The binder, a nanobody, covers a largely helical surface of a YlbF family regulator from an Oscillospiraceae bacterium, where aromatic and aliphatic side chains lie among polar ones. All structures and binding changes here are computed predictions, not measurements.

Target sequence: MEIMELARELGNMLKKTDVMKRAQAAEAAFQADSALQADISEYNAQQQAISSTEDEAFRTAIKERIDSLYDKIIGYPAYVEYLRANEEVSRLMNDVNEEINFAITGEHSSCGGNCSSCGGCH

Starting binder: QVQLVESGGGVVQPGRSLRLSCAASGSISSIKEMGWYRQAPGKQRELVASITSPPVLMNYADSVKGRFTISRDNSKNTMYLQMNSLKPEDTAVYYCYAKTGYSYRNLSGGDYDYWGQGTQVTVSS

Predicted complex (target, then binder):
């Protein structure tokens, strides 16, 4: 049977969800976006450069470039989708964990306004 | 579970440098963000610097930009904060933090925040 066999079956079902398929596609697109990856690479190089640069004019220019790259990176559709897809994974996993918790304790953590399923909401 | 162990705090004169370290252990593969907060006496805790992965992105409070550098050594699971040109207003307890989360690649670890116990940094003549 067993608990571990059920856990594996749950994993197989999770893998088939649209949420997990979206997250897989989002990661692939994030890694494949060469412009985004190049901007991330330059961002990291500029962060190293500012720590070793003494010239105030150079430091100012590097800081401005870092800020510009940060804003550009967080605005990439591939990055935004990557974050959103993983947020949905988190939401799904929290729901799964809540169902397991309910099965063990008999209580829902979100039993605030409607207690018909809680059997004695406290 | 993630445990965070901070080191490197101390007393220094203005203009000097310190490097803080934060070693992470436990379920560290689920960490998606680490960083430093600080809290001076009578003030609210404020973000100093953060570093994400993946991708690796750094963010800094305006008051420390250009003076402080956050970095992460993945081989040692240790995060560093290099603090140059220290000022008296940098005096605070510095707290390392880590945020875990679910992702397509890692469904263990959960959505949790972890904190170190803090290390005192005092900048005075």
């Amino acid at each position: 049977m067993e608990i571990m066999e059920l856990a594996r079956e749950l994993g197989n079902m999770l893998k088939k969800t649209d949420v997990m398929k979206r997250a897989q596609a989002a990661e692939a697109a994030f890694q494949a976006d060469s412009a985004l990856q190049a901007d991330i690479s330059e961002y990291n190089a500029q962060q190293q450069a500012i720590s070793s640069t003494e010239d105030e004019a150079f430091r100012t220019a590097i800081k401005e470039r870092i800020d510009s790259l940060y804003d550009k990176i967080i605005g990439y559709p591939a990055y935004v989708e990557y974050l959103r897809a993983n947020e949905e994974v988190s939401r799904l996993m929290n729901d799964v964990n809540e169902e397991i918790n309910f099965a063990i304790t008999g209580e829902h953590s979100s039993c605030g306004g409607n207690c018909s399923s809680c059997g004695g909401c406290h | 579970q993630v445990q965070l162990v901070e080191s490197g705090g101390g007393v220094v004169q203005p203009g000097r440098s310190l490097r803080l370290s934060c070693a992470a252990s436990g379920s560290i593969s689920s960490i998606k963000e680490m960083g430093w907060y600080r809290q001076a006496p009578g003030k609210q805790r404020e973000l100093v610097a953060s570093i994400t992965s993946p991708p690796v992105l750094m963010n800094y409070a305006d008051s420390v930009k250009g003076r402080f550098t956050i970095s992460r050594d993945n081989s040692k699971n240790t995060m560093y904060l290099q603090m140059n040109s220290l000022k008296p207003e940098d005096t605070a307890v510095y707290y390392c933090y880590a945020k875990t989360g679910y992702s397509y690649r890692n469904l263990s670890g959960g959505d949790y925040d972890y904190w170190g116990q803090g290390t005192q940094v005092t900048v005075s003549s």

Numbering is sequential along each chain, not by an antibody scheme. Initially, the binder's CDR2 loop lies against target Phe30, Ile40, Tyr43 and Tyr79, and CDR3 against target Met20, Glu27, Asn86 and Met93. Each mutant is made from, and compared with, the best design so far, called the template.

The V56E mutant is predicted to bind more strongly than the starting template and replaces it. In CDR2, Val56 only grazes target Ile40, Tyr43 and Asn44, and Glu56 stays just as loosely beside the last two. Binder Asn59 gains packing against target Tyr70, but the glutamate's own contacts do not explain the improvement.

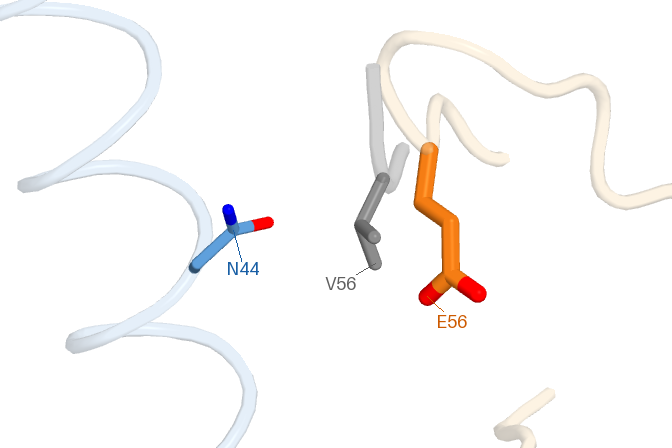
V56E beside target Asn44, with the old side chain gray, the new one orange and target residues blue. Each close-up shows one of several predicted models, with close polar atoms joined by dashes; the discussion ignores those that don't recur across predictions.

For M34E/S103T, the prediction is improved binding, and both mutations are carried forward. Position 34 in CDR1 has no stable target contact as either residue. In CDR3, Ser103 brushes target Asn86 and Val89, whereas Thr103 packs against Asn86. The added methyl group may fill space there, although neither mutation is tested alone.

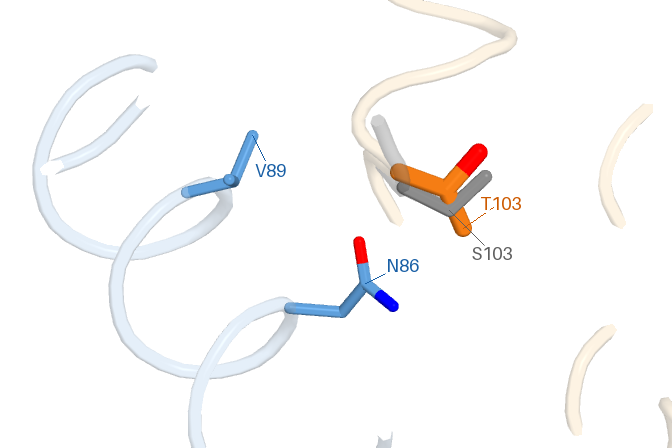
S103T with target Asn86 and Val89.

Carrying P54Y/Y102D, the binder is expected to bind far more weakly than the template. There, Pro54 in CDR2 rests on target Tyr82, while Tyr102 in CDR3 packs against target Ser90 and Met93 and hydrogen-bonds to Asn97 and, through backbone, to Ser90. The mutant cannot be placed reliably, so its contacts are unknown and either mutation could be responsible.

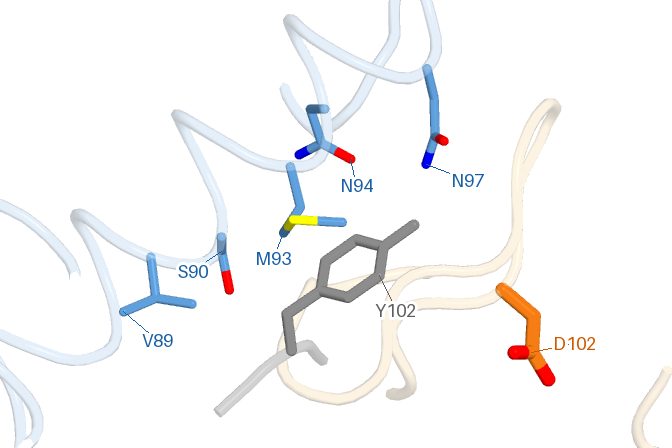
Y102D laid onto the template's pose, with target Ser90, Met93 and Asn97.

Y102D alone also seems, as modelled, to bind far less strongly than the template, again without a dependable pose. This mutation is therefore sufficient for a large loss. Aspartate probably cannot cover target Met93 or reach Asn97 as tyrosine does, and it puts a charge where an aromatic ring was packed.

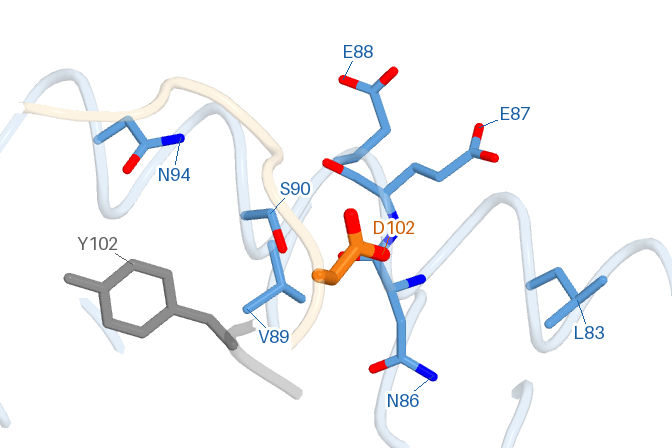
Y102D on the template's pose, near target Asn86, Val89, Ser90 and Asn94.

The computed result for P55G/R105G is stronger binding, making this mutant the template. In CDR2, Pro55 packs against target Phe30, Ile40 and Tyr79; Gly55 instead forms a backbone hydrogen bond with target Asn44. Binder Pro54 takes over the packing on Phe30 and Tyr79 and gains a backbone hydrogen bond to the latter. In CDR3, Gly105 gives up the arginine's packing and salt bridge with target Glu27. Glycine's flexibility may let CDR2 settle more favorably, but the two contributions are not separated.

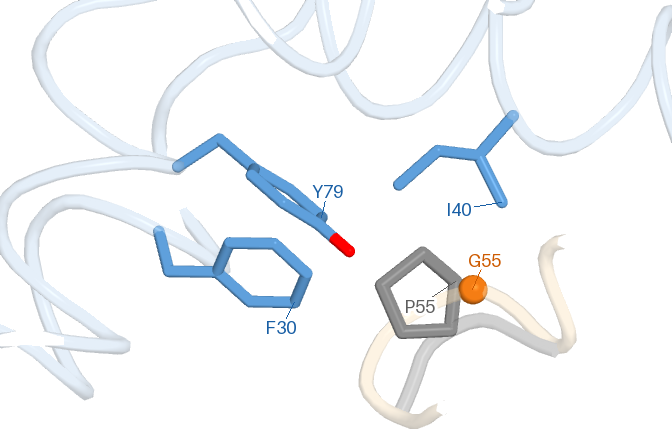
P55G with target Phe30, Ile40 and Tyr79.

With P54Y/G105R, predicted binding is greatly impaired relative to the template. Tyr54 keeps the proline's contact with target Tyr82 but leaves Phe30 and Tyr79 for Leu83 and Asn86, losing the backbone hydrogen bond. Binder Thr103 no longer packs against Asn86. Arg105 restores the salt bridge to target Glu27 without rescuing the mutant. The tyrosine may be too large for the proline's site, though it is not tested alone.

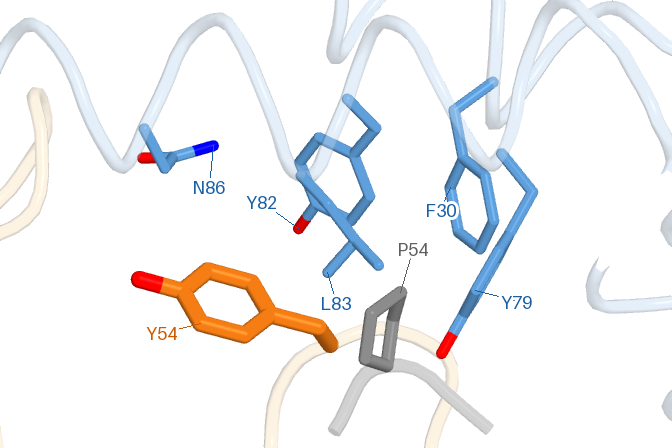
P54Y among target Phe30, Tyr79, Tyr82, Leu83 and Asn86.

The S53G/M58L mutant, altered twice in CDR2, is predicted to bind less strongly than the template. Ser53 skims target Tyr79 and Leu83, and Gly53 only Tyr79. Leu58 retains the methionine's backbone hydrogen bond to target Tyr43 and packing on Gln47, adding backbone bonds to Asn44 and Gln47 and packing on Asn44 and Gln48. The pose shifts, and binder Pro54, Glu56 and Leu57 gain contacts while Gly55 loses its bond to target Asn44. The added contacts apparently do not make up for the rearrangement.

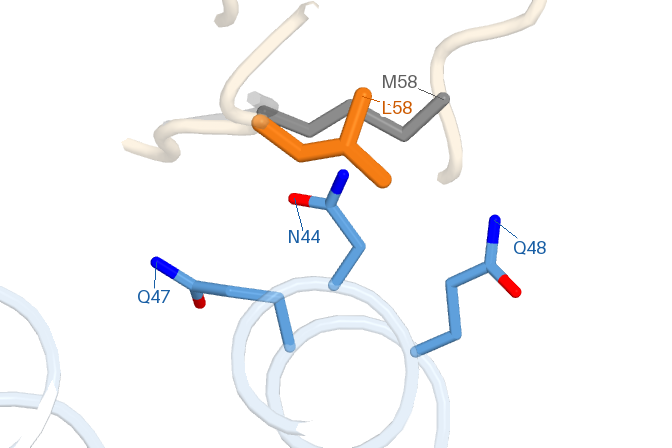
M58L with target Asn44, Gln47 and Gln48, the template laid onto the mutant's pose.

For E56M, computed binding is essentially unchanged, and the template keeps Glu56. Both side chains make only glancing contact with target Tyr43 and Asn44. Negative charge thus seems unnecessary at this CDR2 position, and the earlier gain may owe more to removing the β-branched valine.

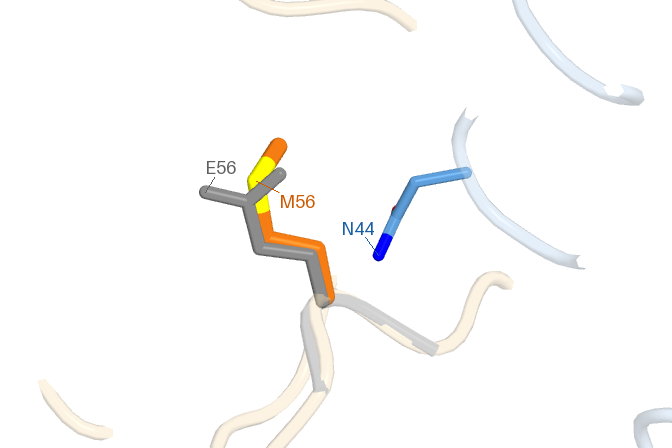
E56M beside target Asn44.

Carrying T52R, the binder has weaker predicted binding than the template. Neither threonine nor arginine at this CDR2 position holds a lasting contact with the target, so the contacts leave the loss unexplained. An indirect effect of the long, charged side chain on loop shape is possible.

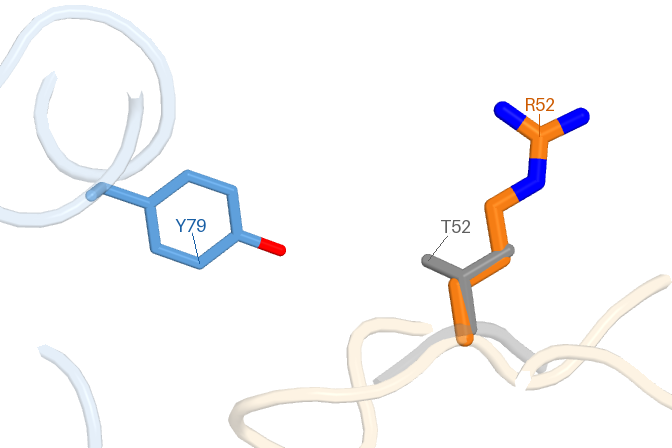
T52R with target Tyr79.

The L57W/D113H mutant appears in the prediction to bind far less strongly than the template. Leu57 in CDR2 sits among target Tyr43, Tyr70, Ile73 and Tyr79. Trp57 loses Tyr79, and the backbone hydrogen bonds of binder Pro54 and Gly55 disappear, suggesting that the bulky ring displaces the loop. In CDR3, His113 loses the aspartate's hydrogen bond and packing with target Ser116, which may also contribute. A new hydrogen bond from binder framework Thr69 to target Ser51 does not compensate.

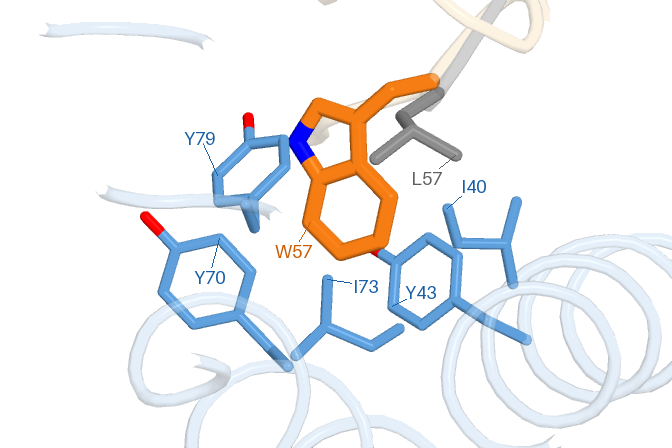
L57W with target Tyr43, Tyr70, Ile73 and Tyr79, the template laid onto the mutant's pose.

The prediction for P54I/L107F is greatly weakened binding. Ile54 keeps target Phe30 and Tyr82 and adds Leu83, but loses both packing and hydrogen bonding with Tyr79; binder Gly55 also loses its bond to target Asn44. In CDR3, Phe107 lies against target Met20 and Met93, as leucine does. The contact changes point toward CDR2, where proline's ring may fix the backbone, but crowding by the phenylalanine cannot be excluded.

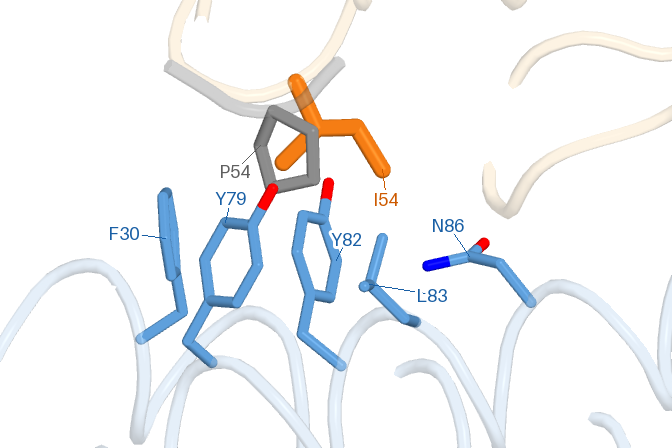
P54I among target Phe30, Tyr79, Tyr82 and Leu83.

With N59Y/Y102N, the binder is expected to fall far below the template in binding. In CDR2, Asn59 now only lightly touches target Tyr70, and Tyr59 has no persistent contact. Asn102 preserves the backbone bond to target Ser90 and contact with Met93, but loses the Ser90 packing and the Asn97 hydrogen bond, plausibly because it is too short. Binder Gly55 loses its bond as well. A salt bridge from binder Lys65 to target Asp67 and packing of binder Tyr104 on target Met20 do not offset the pair's cost.

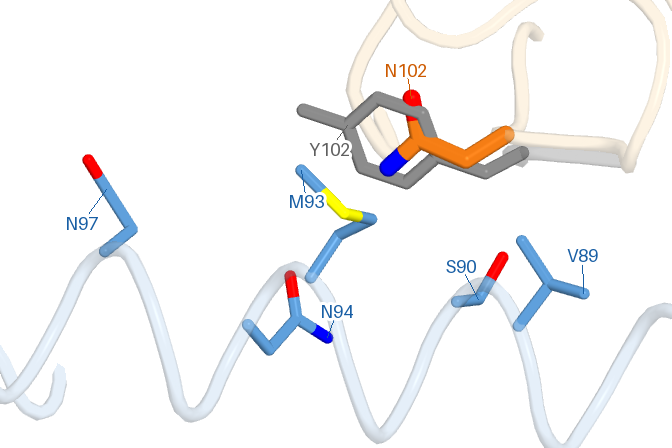
Y102N with target Ser90, Met93 and Asn97.

The Y112M/D113E mutant is modelled as binding about as strongly as the template, which is retained. Position 112 in CDR3 has no consistent target contact before or after. Glu113 keeps the charge but loses the aspartate's hydrogen bond and packing with target Ser116, suggesting that this contact is dispensable.

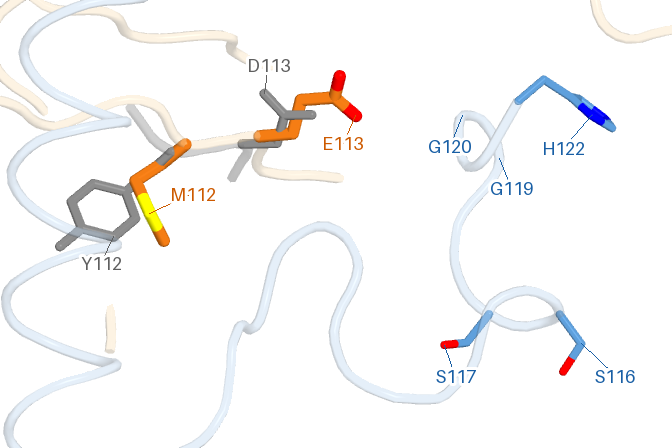
Y112M/D113E near target Ser116, Gly119 and His122.

For G55E/Y102G, computed binding is far weaker than the template's, and no trustworthy pose emerges. Gly102 lacks the side chain that meets target Met93 and Asn97, while Glu55 may resist the backbone shape that lets glycine bond to target Asn44. Either change could account for the loss.

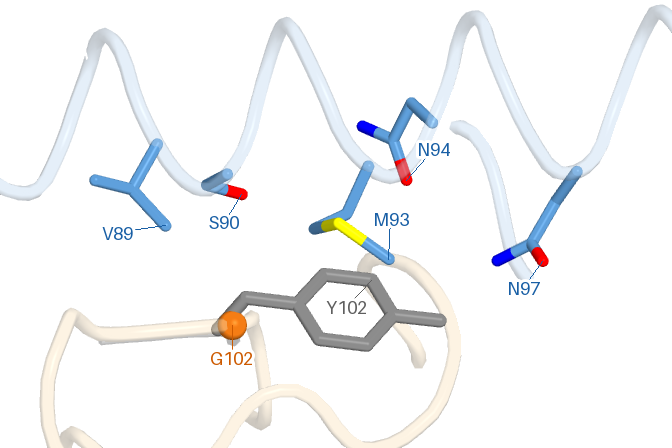
Y102G with target Ser90, Met93 and Asn97.

Carrying Y102R/Y112G, the binder is severely impaired in predicted binding, and its placement is uncertain. Arginine is long, but its flexible, charged side chain is probably a poor substitute for a ring against target Met93. Binder Tyr112 has no stable target contact in the template, although glycine there could loosen CDR3.

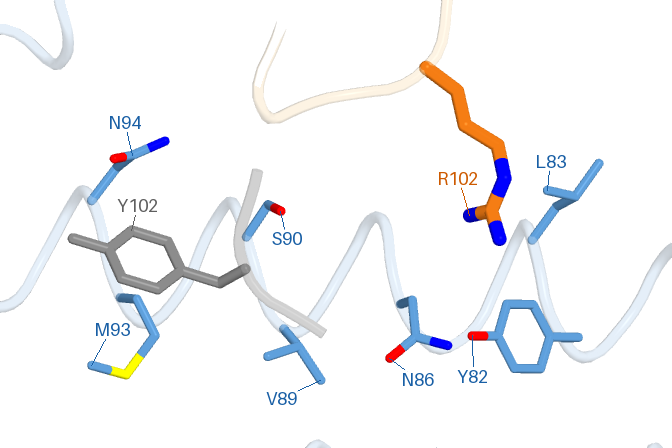
Y102R on the template's pose, near target Asn86, Val89, Ser90 and Met93.

The L57Y/D113L mutant is predicted to bind far less strongly than the template, with no pose reliable enough to interpret. Leu113 cannot make the aspartate's side-chain hydrogen bonds, but losing contact with target Ser116 was tolerated earlier. The likelier cause is binder Tyr57, which, like tryptophan, may be too bulky for the hydrophobic site around target Ile73.

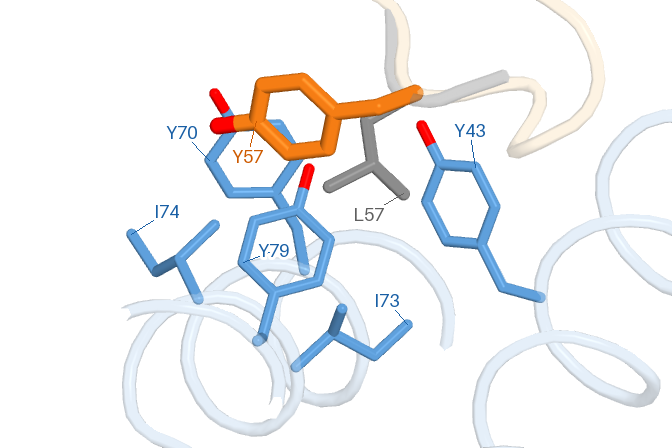
L57Y on the template's pose, among target Tyr43, Tyr70, Ile73 and Tyr79.

The computed outcome for P54T/Y112H is a large loss of binding, with the mutant's position unresolved. Since binder Tyr112 has no firm target contact to lose, suspicion falls on Thr54, although it is not isolated. Threonine is more polar and less constrained than proline and may fit poorly against target Phe30, Tyr79 and Tyr82.

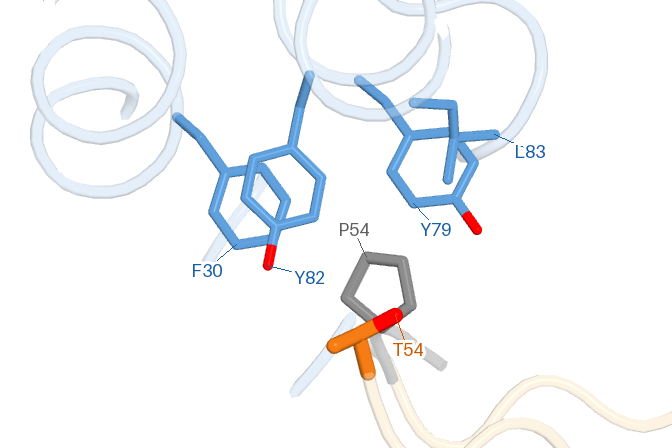
P54T on the template's pose, with target Phe30, Tyr79, Tyr82 and Leu83.

With Y102E/D111S, the binder is expected to bind far more weakly than the template, and its contacts cannot be assigned. Glu102 replaces the ring beside target Met93 with a carboxylate, probably repeating the difficulty with aspartate. Ser111 in CDR3 may also forfeit the hydrogen bond and packing that Asp111 makes with target Asn94.

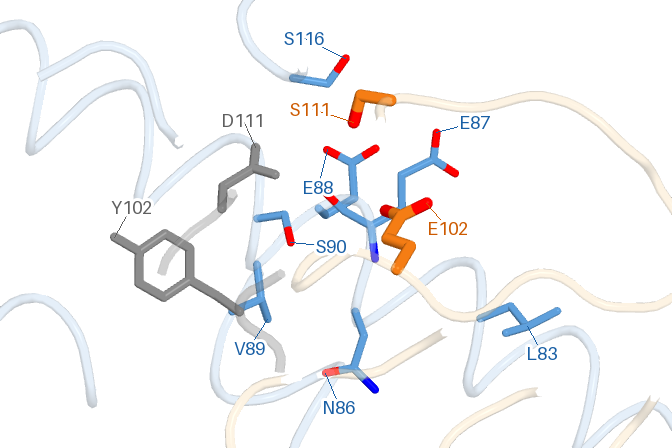
Y102E/D111S on the template's pose, near target Asn86, Val89, Ser90 and Ser116.

The best design overall carries M34E/P55G/V56E/S103T/R105G. Its interface is modelled with confidence, and its predicted binding is far stronger than that of the starting binder.

Final binder: QVQLVESGGGVVQPGRSLRLSCAASGSISSIKEEGWYRQAPGKQRELVASITSPGELMNYADSVKGRFTISRDNSKNTMYLQMNSLKPEDTAVYYCYAKTGYTYGNLSGGDYDYWGQGTQVTVSS

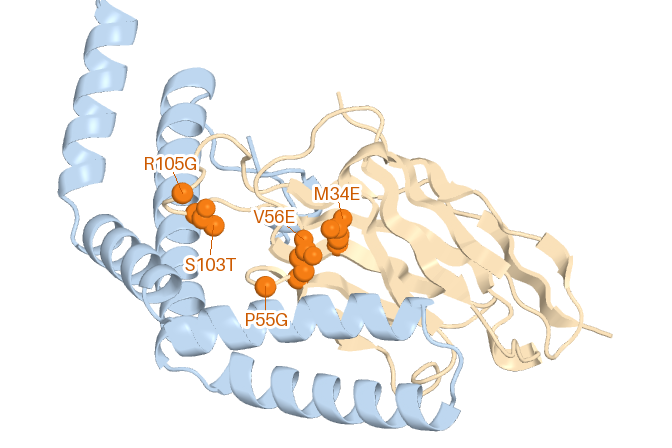
The final complex, with the target pale blue, the binder pale orange and side chains that differ from the start as orange spheres.

The predictions favor a binder that holds this target through both CDR2 and CDR3. In CDR2, they favor compact residues: Pro54 against target Phe30, Tyr79 and Tyr82, Gly55 bonded through backbone to target Asn44, and aliphatic Leu57 among target Tyr43, Tyr70, Ile73 and Tyr79, with Met58 retained against target Gln47. In CDR3, the clearest preference is for Tyr102, whose ring and hydroxyl suit target Ser90, Met93 and Asn97. Binder Thr103, Tyr104, Leu107 and Asp111 complete that patch, though their individual importance is untested.

Binder position 56 accepts glutamate or methionine, and the salt bridge to target Glu27 and the contact with target Ser116 appear dispensable. The predictions argue against replacing binder Tyr102 with a charged or small residue and against arginine at position 52. On the evidence of paired mutations, they also disfavor replacing Pro54, placing an aromatic residue at position 57, and shifting CDR2 off its backbone hydrogen bonds, even when new contacts form in exchange.